Client: The target is a transposase from Enterococcus.
Target sequence: FHIVQHLNRFFDAVRKRVMKTLDQKDPIQAKQYRQLKSLFKLLLKSEDRLDYNTLTKRRNYNWRLLTETEVVDRLLKISPELKTAYRYYQDLLTAYQEKDPDTFFQLLRAMPGEVPLELHHIKKAFFKYEKGIRLALLKKYSNARLENLHTGFCCKVLNLLSNKVE
Starting nanobody, numbered straight along the chain: QVQLVESGGGLVQAGGSLRLSCAASGYDPDRYSIGWFRQAPGKEREGVAAMLEYLGLTLYADSVKGRFTISRDKGKNTVYLQMDSLKPEDTATYYCAASRYLRLTASGYQWGQGTQVTVSS

Predicted complex (target, then binder):
């Protein structure tokens, strides 16, 4: 049972649905569509790994110098729904990465009933398997094994999701 | 710009109480949570308590559950950490921080200057 895969699928489904609401005949919204399509990897990156110091020229923002965090902030302004989904996604991902099942399930219980449908489905699955998830997070496997799973699996999911975005 | 000012630290005997204050302004509560973190000499900064206003949720490190309470003054943009039953292990510099996501590990983008708490045995 791959928690990170489910979290990534949830957030990416919200991103794709938001992209489908953008009117490509509107020049502003067409640009927003391209931004979400080309820069999605920054949204799937753990927020604690985003670079907030290095300025890079960004083609999608008229070659302005922006950090990764500034790009993420601009992407999230495209849709309040995307911004809310990002908060849920990043908080859950962080609790998982910190091996903190109490926080992970407290977050899930505290979320409102009107969460995005994509999150609602994975909430049900996470609660159904709660005992197994808690046991897996509390077991002390080698850090190298767990780190390789997070890094390698996250990269594979990013590549898969990149290939599916139309 | 986020502005964070901590106060209320000091020297206290084990079993005693302190209340830390964080005057916080210029942050977007839709994007940031306010939390308390601490760092003892020679150790990594660790999360103590966090308040997620968008969920109405407060979170605590296991080491402080039942002893520490995070709260907010609705009228003053001030976040408090009430620390009861203090132990010498709680000795540290305490920081108020604004963070984009709920973590009890050091990951905040905006930090205050810190306030020293020393608990004598």
């Amino acid at each position: 049972f791959h928690i990170v895969q489910h979290l990534n699928r949830f957030f990416d489904a919200v991103r794709k649905r938001v992209m489908k609401t953008l009117d490509q005949k509107d020049p502003i919204q067409a640009k927003q569509y391209r931004q979400l399509k080309s820069l999605f990897k920054l949204l799937l990156k753990s927020e604690d790994r985003l670079d907030y110091n290095t300025l890079t020229k960004r083609r999608n923002y008229n070659w302005r110098l922006l950090t990764e965090t500034e790009v993420v902030d601009r992407l999230l302004k495209i849709s309040p729904e995307l911004k809310t989904a990002y908060r849920y996604y990043q908080d859950l991902l962080t609790a998982y990465q910190e091996k903190d099942p109490d926080t992970f399930f407290q977050l899930l219980r505290a979320m409102p009933g009107e969460v995005p449908l994509e999150l609602h489905h994975i909430k049900k699955a996470f609660f159904k398997y709660e005992k197994g998830i808690r046991l897996a997070l509390l077991k002390k496997y080698s850090n190298a094994r767990l780190e390789n799973l997070h890094t390698g699996f996250c990269c594979k999911v990013l590549n898969l999701l990149s290939n599916k975005v139309e | 710009q986020v502005q964070l000012v901590e106060s209320g630290g000091g020297l206290v005997q084990a079993g005693g109480s302190l209340r830390l204050s964080c005057a916080a302004s210029g942050y977007d509560p839709d994007r940031y949570s306010i939390g308390w973190f601490r760092q003892a000499p020679g150790k990594e900064r660790e999360g103590v308590a966090a308040m997620l206003e968008y969920l109405g949720l407060t979170l605590y490190a296991d080491s402080v559950k039942g002893r520490f309470t995070i709260s907010r003054d609705k009228g003053k943009n001030t976040v408090y950490l009430q620390m009861d039953s203090l132990k010498p292990e709680d000795t540290a510099t305490y920081y108020c921080a604004a963070s984009r996501y709920l973590r009890l590990t050091a990951s905040g983008y905006q930090w205050g200057q810190g306030t020293q708490v020393t608990v004598s045995s």

Consultant: Every structure and every binding outcome we discuss is computed; none has been measured.

Client: The first variant makes two swaps in CDR3: arginine 100 to serine and glycine 108 to alanine. How does it fare?

Consultant: It is predicted to be very harmful, so the parent stays. In the parent, the binder's Arg100 forms a salt bridge with the target's Glu47, and its backbone hydrogen-bonds to Arg87; Gly108 has no steady contact. The variant yields no binding arrangement that can be trusted. Serine carries no charge to pair with Glu47, a likely factor, though the swaps aren't separated.

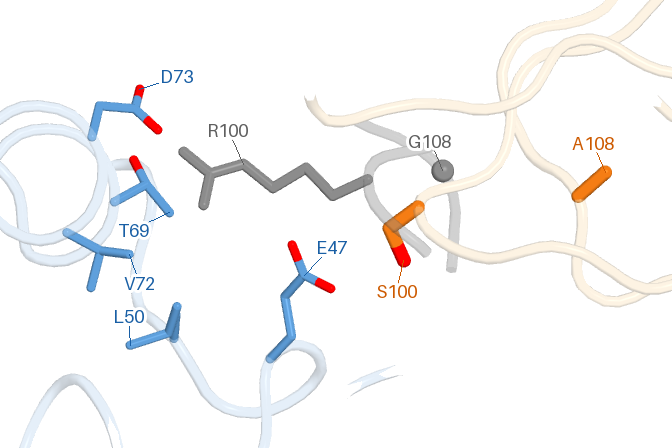
Arginine 100 to serine and glycine 108 to alanine, with the old side chain gray, the new one orange and target residues Glu47, Leu50, Thr69, Val72 and Asp73 blue. Each close-up shows one of several predicted models, with close polar atoms joined by dashes; a bond that most other predictions lack is treated as absent in the text.

Client: Next, tyrosine 54 to asparagine in CDR2, with arginine 103 to asparagine and threonine 105 to histidine in CDR3?

Consultant: A large predicted loss. Tyr54 lies against the target's Arg87 and Tyr88 and hydrogen-bonds to Asp91. Arg103 rests on Thr94 and pairs with Glu98, which Thr105 only grazes. With all three replaced, the interface can't be placed reliably. Asparagine offers neither tyrosine's ring nor arginine's charge, which may be why.

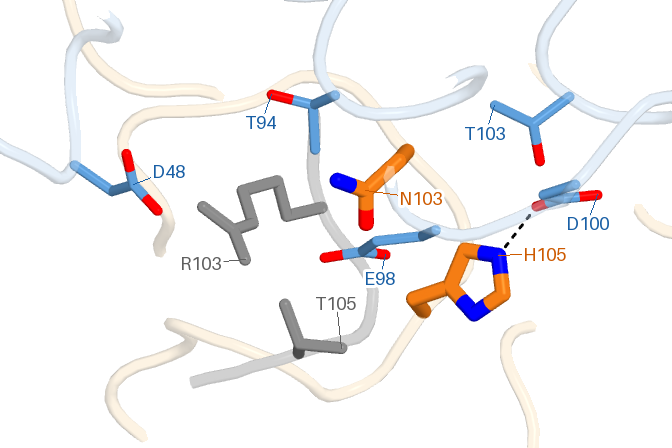
Arginine 103 to asparagine and threonine 105 to histidine, near target residues Asp48, Thr94, Glu98, Asp100 and Thr103.

Client: What about leucine 57 to tyrosine in CDR2 plus arginine 103 to glutamate?

Consultant: This variant comes out far behind in the prediction. Leu57 sits on the target's Gln106, Leu107 and Ala110, while Arg103 pairs with Glu98. No dependable arrangement survives. Glutamate would put a negative charge where the parent pairs a positive one with Glu98, a plausible problem, but the tyrosine may share the blame.

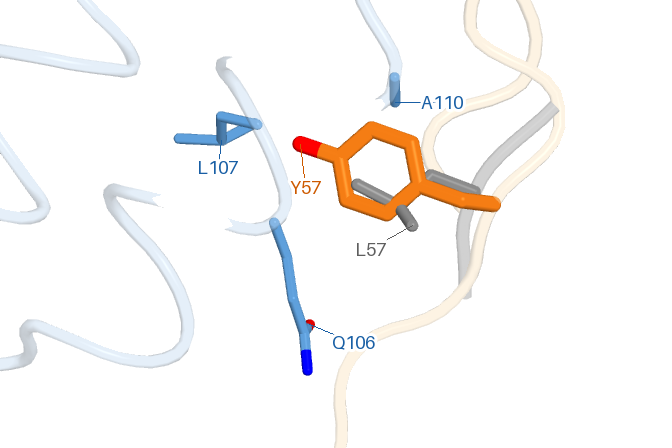
Leucine 57 to tyrosine, laid onto the parent's pose beside target residues Gln106, Leu107 and Ala110.

Client: Then tyrosine 32 to methionine and serine 33 to aspartate in CDR1, with arginine 103 to lysine?

Consultant: Affinity is expected to drop sharply. Neither Tyr32 nor Ser33 holds a steady contact in the parent; Arg103 has its salt bridge with Glu98. Again the variant's interface is too uncertain to read. Lysine keeps the positive charge, so lost charge at 103 can't explain this result, and the contacts don't single out a cause.

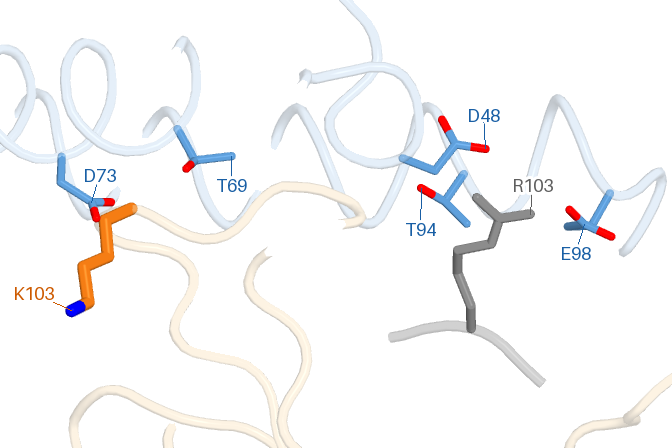
Arginine 103 to lysine, laid onto the parent's pose near target residues Asp48, Thr69, Asp73, Thr94 and Glu98.

Client: Serine 33 to glycine, leucine 55 to asparagine and leucine 57 to alanine?

Consultant: Predicted to be severely harmful. Leu55 covers the target's Tyr88, Ala110 and Met111, and Leu57 covers Gln106, Leu107 and Ala110; Ser33 touches nothing steadily. The new contacts can't be assigned with confidence. Asparagine is polar and alanine small, so the likely cost is greasy surface over this patch.

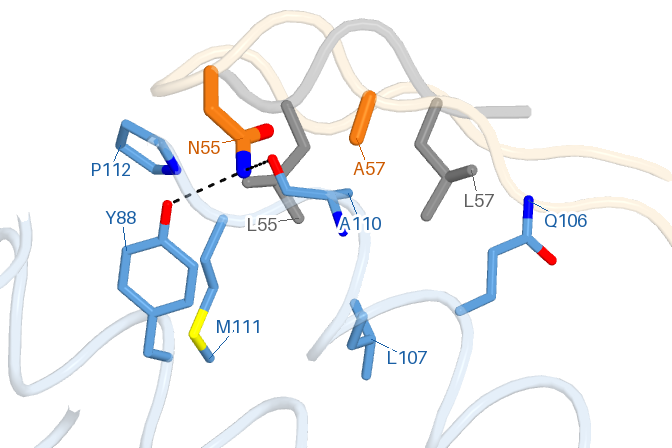
Leucine 55 to asparagine and leucine 57 to alanine, near target residues Tyr88, Gln106, Leu107, Ala110, Met111 and Pro112.

Client: And leucine 55 to methionine, leucine 57 to histidine and tyrosine 109 to leucine?

Consultant: Another large predicted loss, and the parent is unchanged. The same two leucines are replaced, along with Tyr109 in CDR3, which has no steady contact. The variant gives no reliable interface. Methionine is still greasy, so the more polar histidine is the easier suspect, but nothing here isolates it.

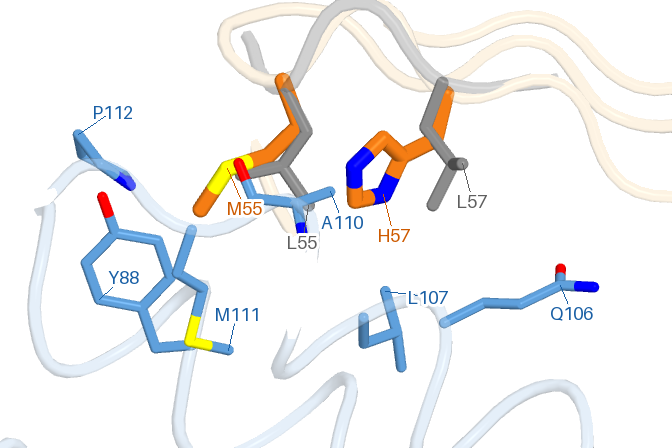
Leucine 55 to methionine and leucine 57 to histidine, laid onto the parent's pose by target residues Tyr88, Gln106, Leu107, Ala110, Met111 and Pro112.

Client: Aspartate 28 to serine in CDR1, leucine 52 to phenylalanine in CDR2 and arginine 103 to glutamate?

Consultant: The prediction puts it far behind the parent. Asp28 forms a salt bridge with the target's Lys83, Arg103 forms one with Glu98, and Leu52 lightly brushes Asp91 and Leu107. No trustworthy arrangement emerges for the variant. Two charge pairs are given up at once, which probably weighs against it.

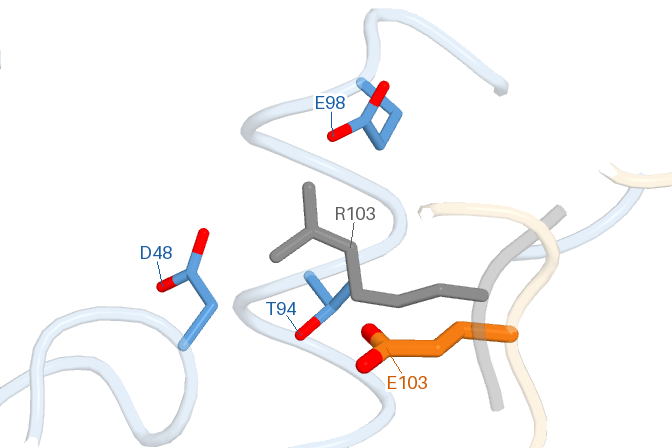
Arginine 103 to glutamate, laid onto the parent's pose near target residues Asp48, Thr94 and Glu98.

Client: Now three CDR3 swaps: leucine 104 to lysine, serine 107 to arginine and glycine 108 to alanine?

Consultant: This one is predicted to be helpful, and all three swaps carry forward in a new parent. None of the old residues has a steady contact. Arg107 now lies against the target's Asp48 and Tyr52 and hydrogen-bonds to the backbone of Leu50; Lys104 just reaches Glu98, and Ala108 remains idle. Positive charge beside Asp48 and Glu98 is a reasonable explanation.

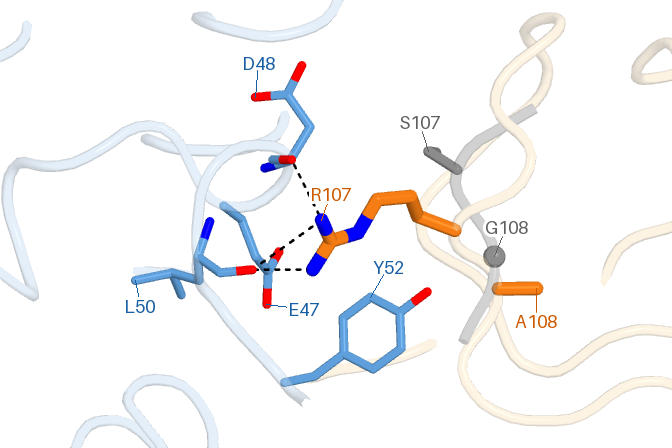
Serine 107 to arginine and glycine 108 to alanine, near target residues Glu47, Asp48, Leu50 and Tyr52.

Client: On that parent, proline 29 to leucine and serine 33 to threonine in CDR1, with leucine 57 to phenylalanine?

Consultant: A steep loss is predicted. In this parent, Pro29's backbone and Ser33 each hydrogen-bond to the target's Arg87, and Leu57 keeps its place on Gln106, Leu107 and Ala110. The variant's contacts can't be determined reliably. Phenylalanine is greasy but bulkier than leucine, so size may matter at 57.

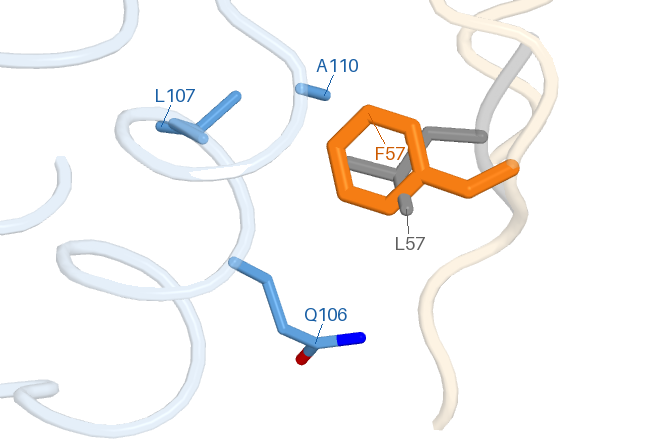
Leucine 57 to phenylalanine, laid onto the parent's pose by target residues Gln106, Leu107 and Ala110.

Client: Aspartate 30 to isoleucine in CDR1, with arginine 100 to serine and tyrosine 109 to arginine in CDR3?

Consultant: It comes out ahead in the prediction and becomes the parent, all three swaps included. Ile30 still rests on the target's Lys83. Ser100 gives up the salt bridge with Glu47 and makes only slight contacts, while Arg109 gains Thr69. Elsewhere, Arg103 now pairs with Asp48. That new pairing may offset the one lost at 100.

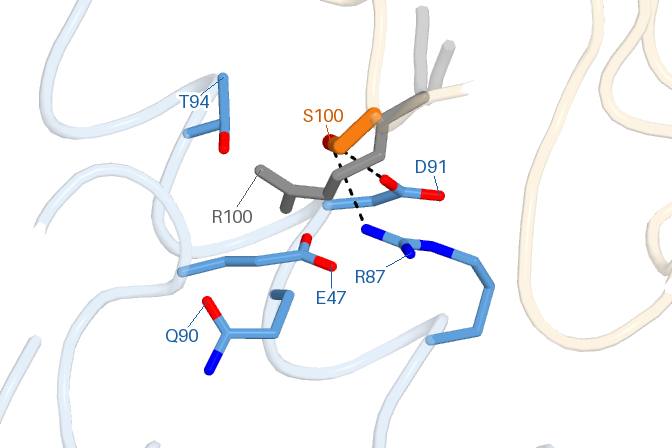
Arginine 100 to serine, near target residues Glu47, Arg87, Gln90, Asp91 and Thr94.

Client: Aspartate 28 to serine and tyrosine 54 to phenylalanine?

Consultant: Expected to reduce affinity greatly. Asp28 pairs with the target's Lys83; Tyr54 lies on Arg87 and Tyr88 and hydrogen-bonds to Asp91. The variant has no interface to rely on. Serine removes the charge and phenylalanine the hydroxyl, so either swap could contribute.

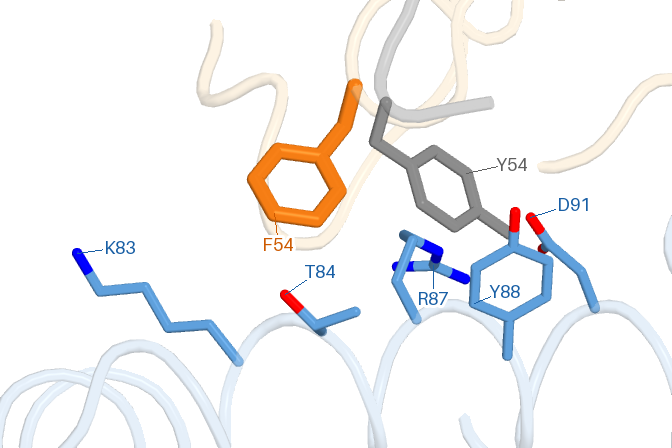
Tyrosine 54 to phenylalanine, near target residues Lys83, Thr84, Arg87, Tyr88 and Asp91.

Client: Arginine 31 to glycine, tyrosine 32 to phenylalanine and arginine 103 to glutamine?

Consultant: Predicted to be harmful, though less drastically than the earlier losses. Arg31 pairs with the target's Glu47 and Asp73, Tyr32 hydrogen-bonds to Asp73, and Arg103 pairs with Asp48. Gly31 merely grazes Arg87, and the other two replacements have no steady contact. The binder also shifts on the target. Losing positive charge against an acidic surface probably hurts.

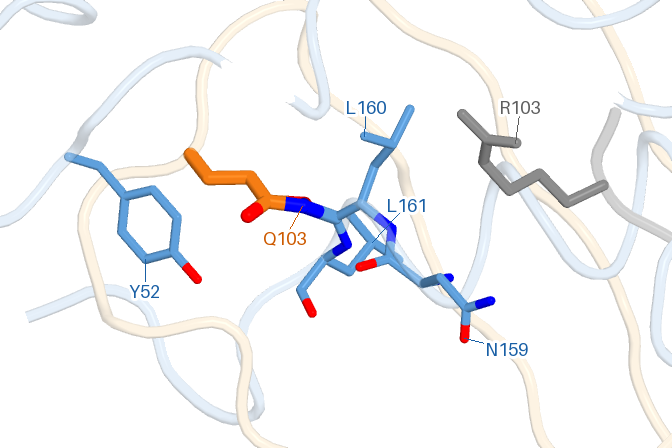
Arginine 103 to glutamine, with the old binder laid onto the new pose and target residues Tyr52, Asn159, Leu160 and Leu161 drawn.

Client: Serine 33 to proline and leucine 59 to aspartate, the latter in CDR2?

Consultant: A predicted gain, so both swaps join the parent. Ser33 had no steady contact; Pro33 lies against the target's Arg87. Leu59 only skimmed Thr103 and Gln106, and Asp59 touches nothing steadily. Arg31 and Tyr32 each gain a hydrogen bond to Thr69, while Arg103 loses Asp48. The added CDR1 contacts plausibly outweigh that loss.

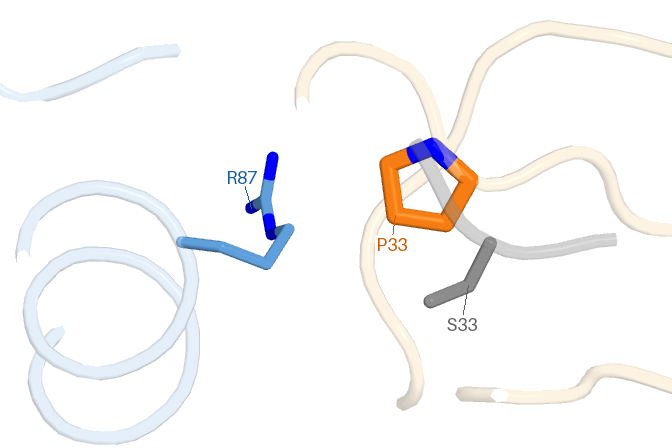
Serine 33 to proline, near target residue Arg87.

Client: Aspartate 28 to glutamine, tyrosine 32 to asparagine and leucine 102 to glutamine?

Consultant: The variant falls far behind in the prediction. Asp28 holds its salt bridge with the target's Lys83, Tyr32 hydrogen-bonds to Thr69 and Asp73, and Leu102 lightly touches Thr103. None of the replacements can be placed with confidence. Glutamine is polar but uncharged, so it can't replace the salt bridge at 28.

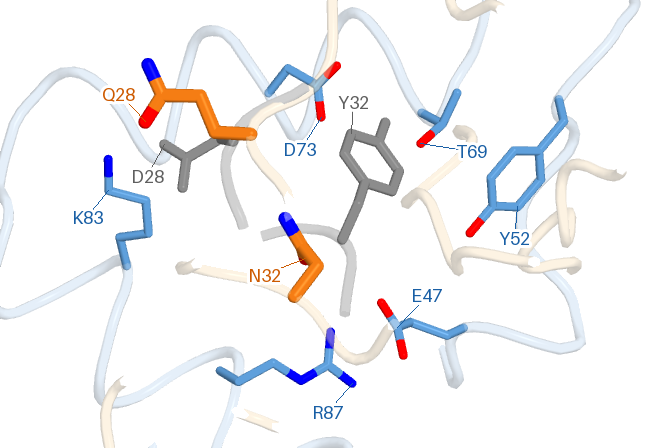
Tyrosine 32 to asparagine and aspartate 28 to glutamine, laid onto the parent's pose near target residues Glu47, Tyr52, Thr69, Asp73, Lys83 and Arg87.

Client: Tyrosine 32 to arginine and tyrosine 54 to tryptophan?

Consultant: Predicted to be strongly harmful, even though the contacts look sound. Arg32 keeps the hydrogen bond to the target's Thr69 and forms a salt bridge with Asp73. Trp54 stays on Arg87 and adds Tyr88. These contacts don't explain the loss.

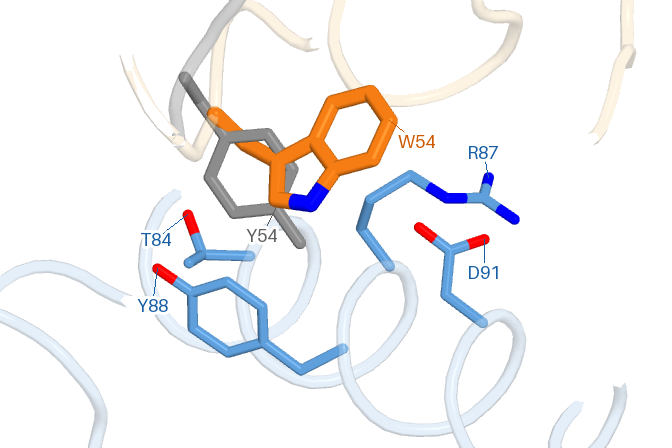
Tyrosine 54 to tryptophan, near target residues Thr84, Arg87, Tyr88 and Asp91.

Client: Finally, arginine 31 to tyrosine, proline 33 to tryptophan and arginine 107 to leucine?

Consultant: A large predicted loss; the parent stands. Arg31 pairs with the target's Glu47 and Asp73, Arg107 pairs with Asp48 and Glu98, and Pro33 rests on Arg87. The variant has no dependable interface. Two positive charges facing acidic residues disappear, the likeliest reason.

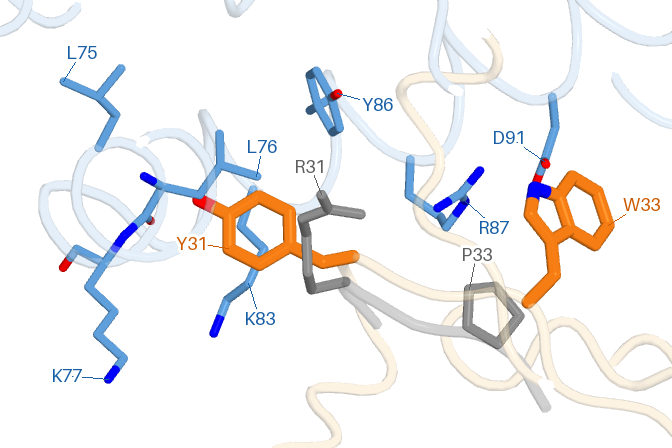
Arginine 31 to tyrosine and proline 33 to tryptophan, laid onto the parent's pose near target residues Leu75, Leu76, Lys77, Lys83, Tyr86, Arg87 and Asp91.

Client: Which design finishes best?

Consultant: The parent from the proline 33 and aspartate 59 variant, predicted to be far better than the start. It also carries Ile30, Ser100, Lys104, Arg107, Ala108 and Arg109.
Final sequence: QVQLVESGGGLVQAGGSLRLSCAASGYDPIRYPIGWFRQAPGKEREGVAAMLEYLGLTDYADSVKGRFTISRDKGKNTVYLQMDSLKPEDTATYYCAASSYLRKTARARQWGQGTQVTVSS

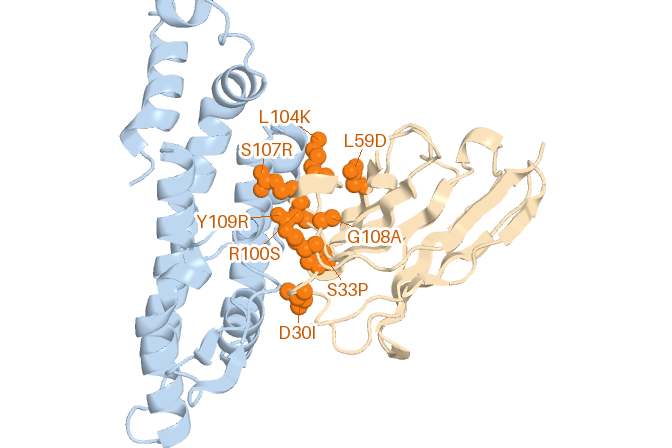
The whole final complex, target pale blue and binder pale orange, with side chains that differ from the start as orange spheres.

Client: What does this target want from a binder?

Consultant: The predictions favor positive charge against its acidic residues: Arg31 facing Glu47 and Asp73, and Arg107 facing Asp48 and Glu98. They favor a negative charge at 28 to meet Lys83; serine and glutamine there appear only in losing variants. Leu55 and Leu57 suit the greasy patch around Ala110, and every variant altering 57 loses, whether the newcomer is small, polar or aromatic. Tyrosine is the safest choice at 32 and 54, while proline at 33 and isoleucine at 30 sit well beside Arg87.

Avoid stripping charge from 28, 31 or 107, or reshaping the leucine pair. Keep some doubt, since swaps always came in groups. Context matters too: serine 100 appears in a losing variant and later in a winning one, and Arg103, whose replacements all lost, has no steady contact in the final design.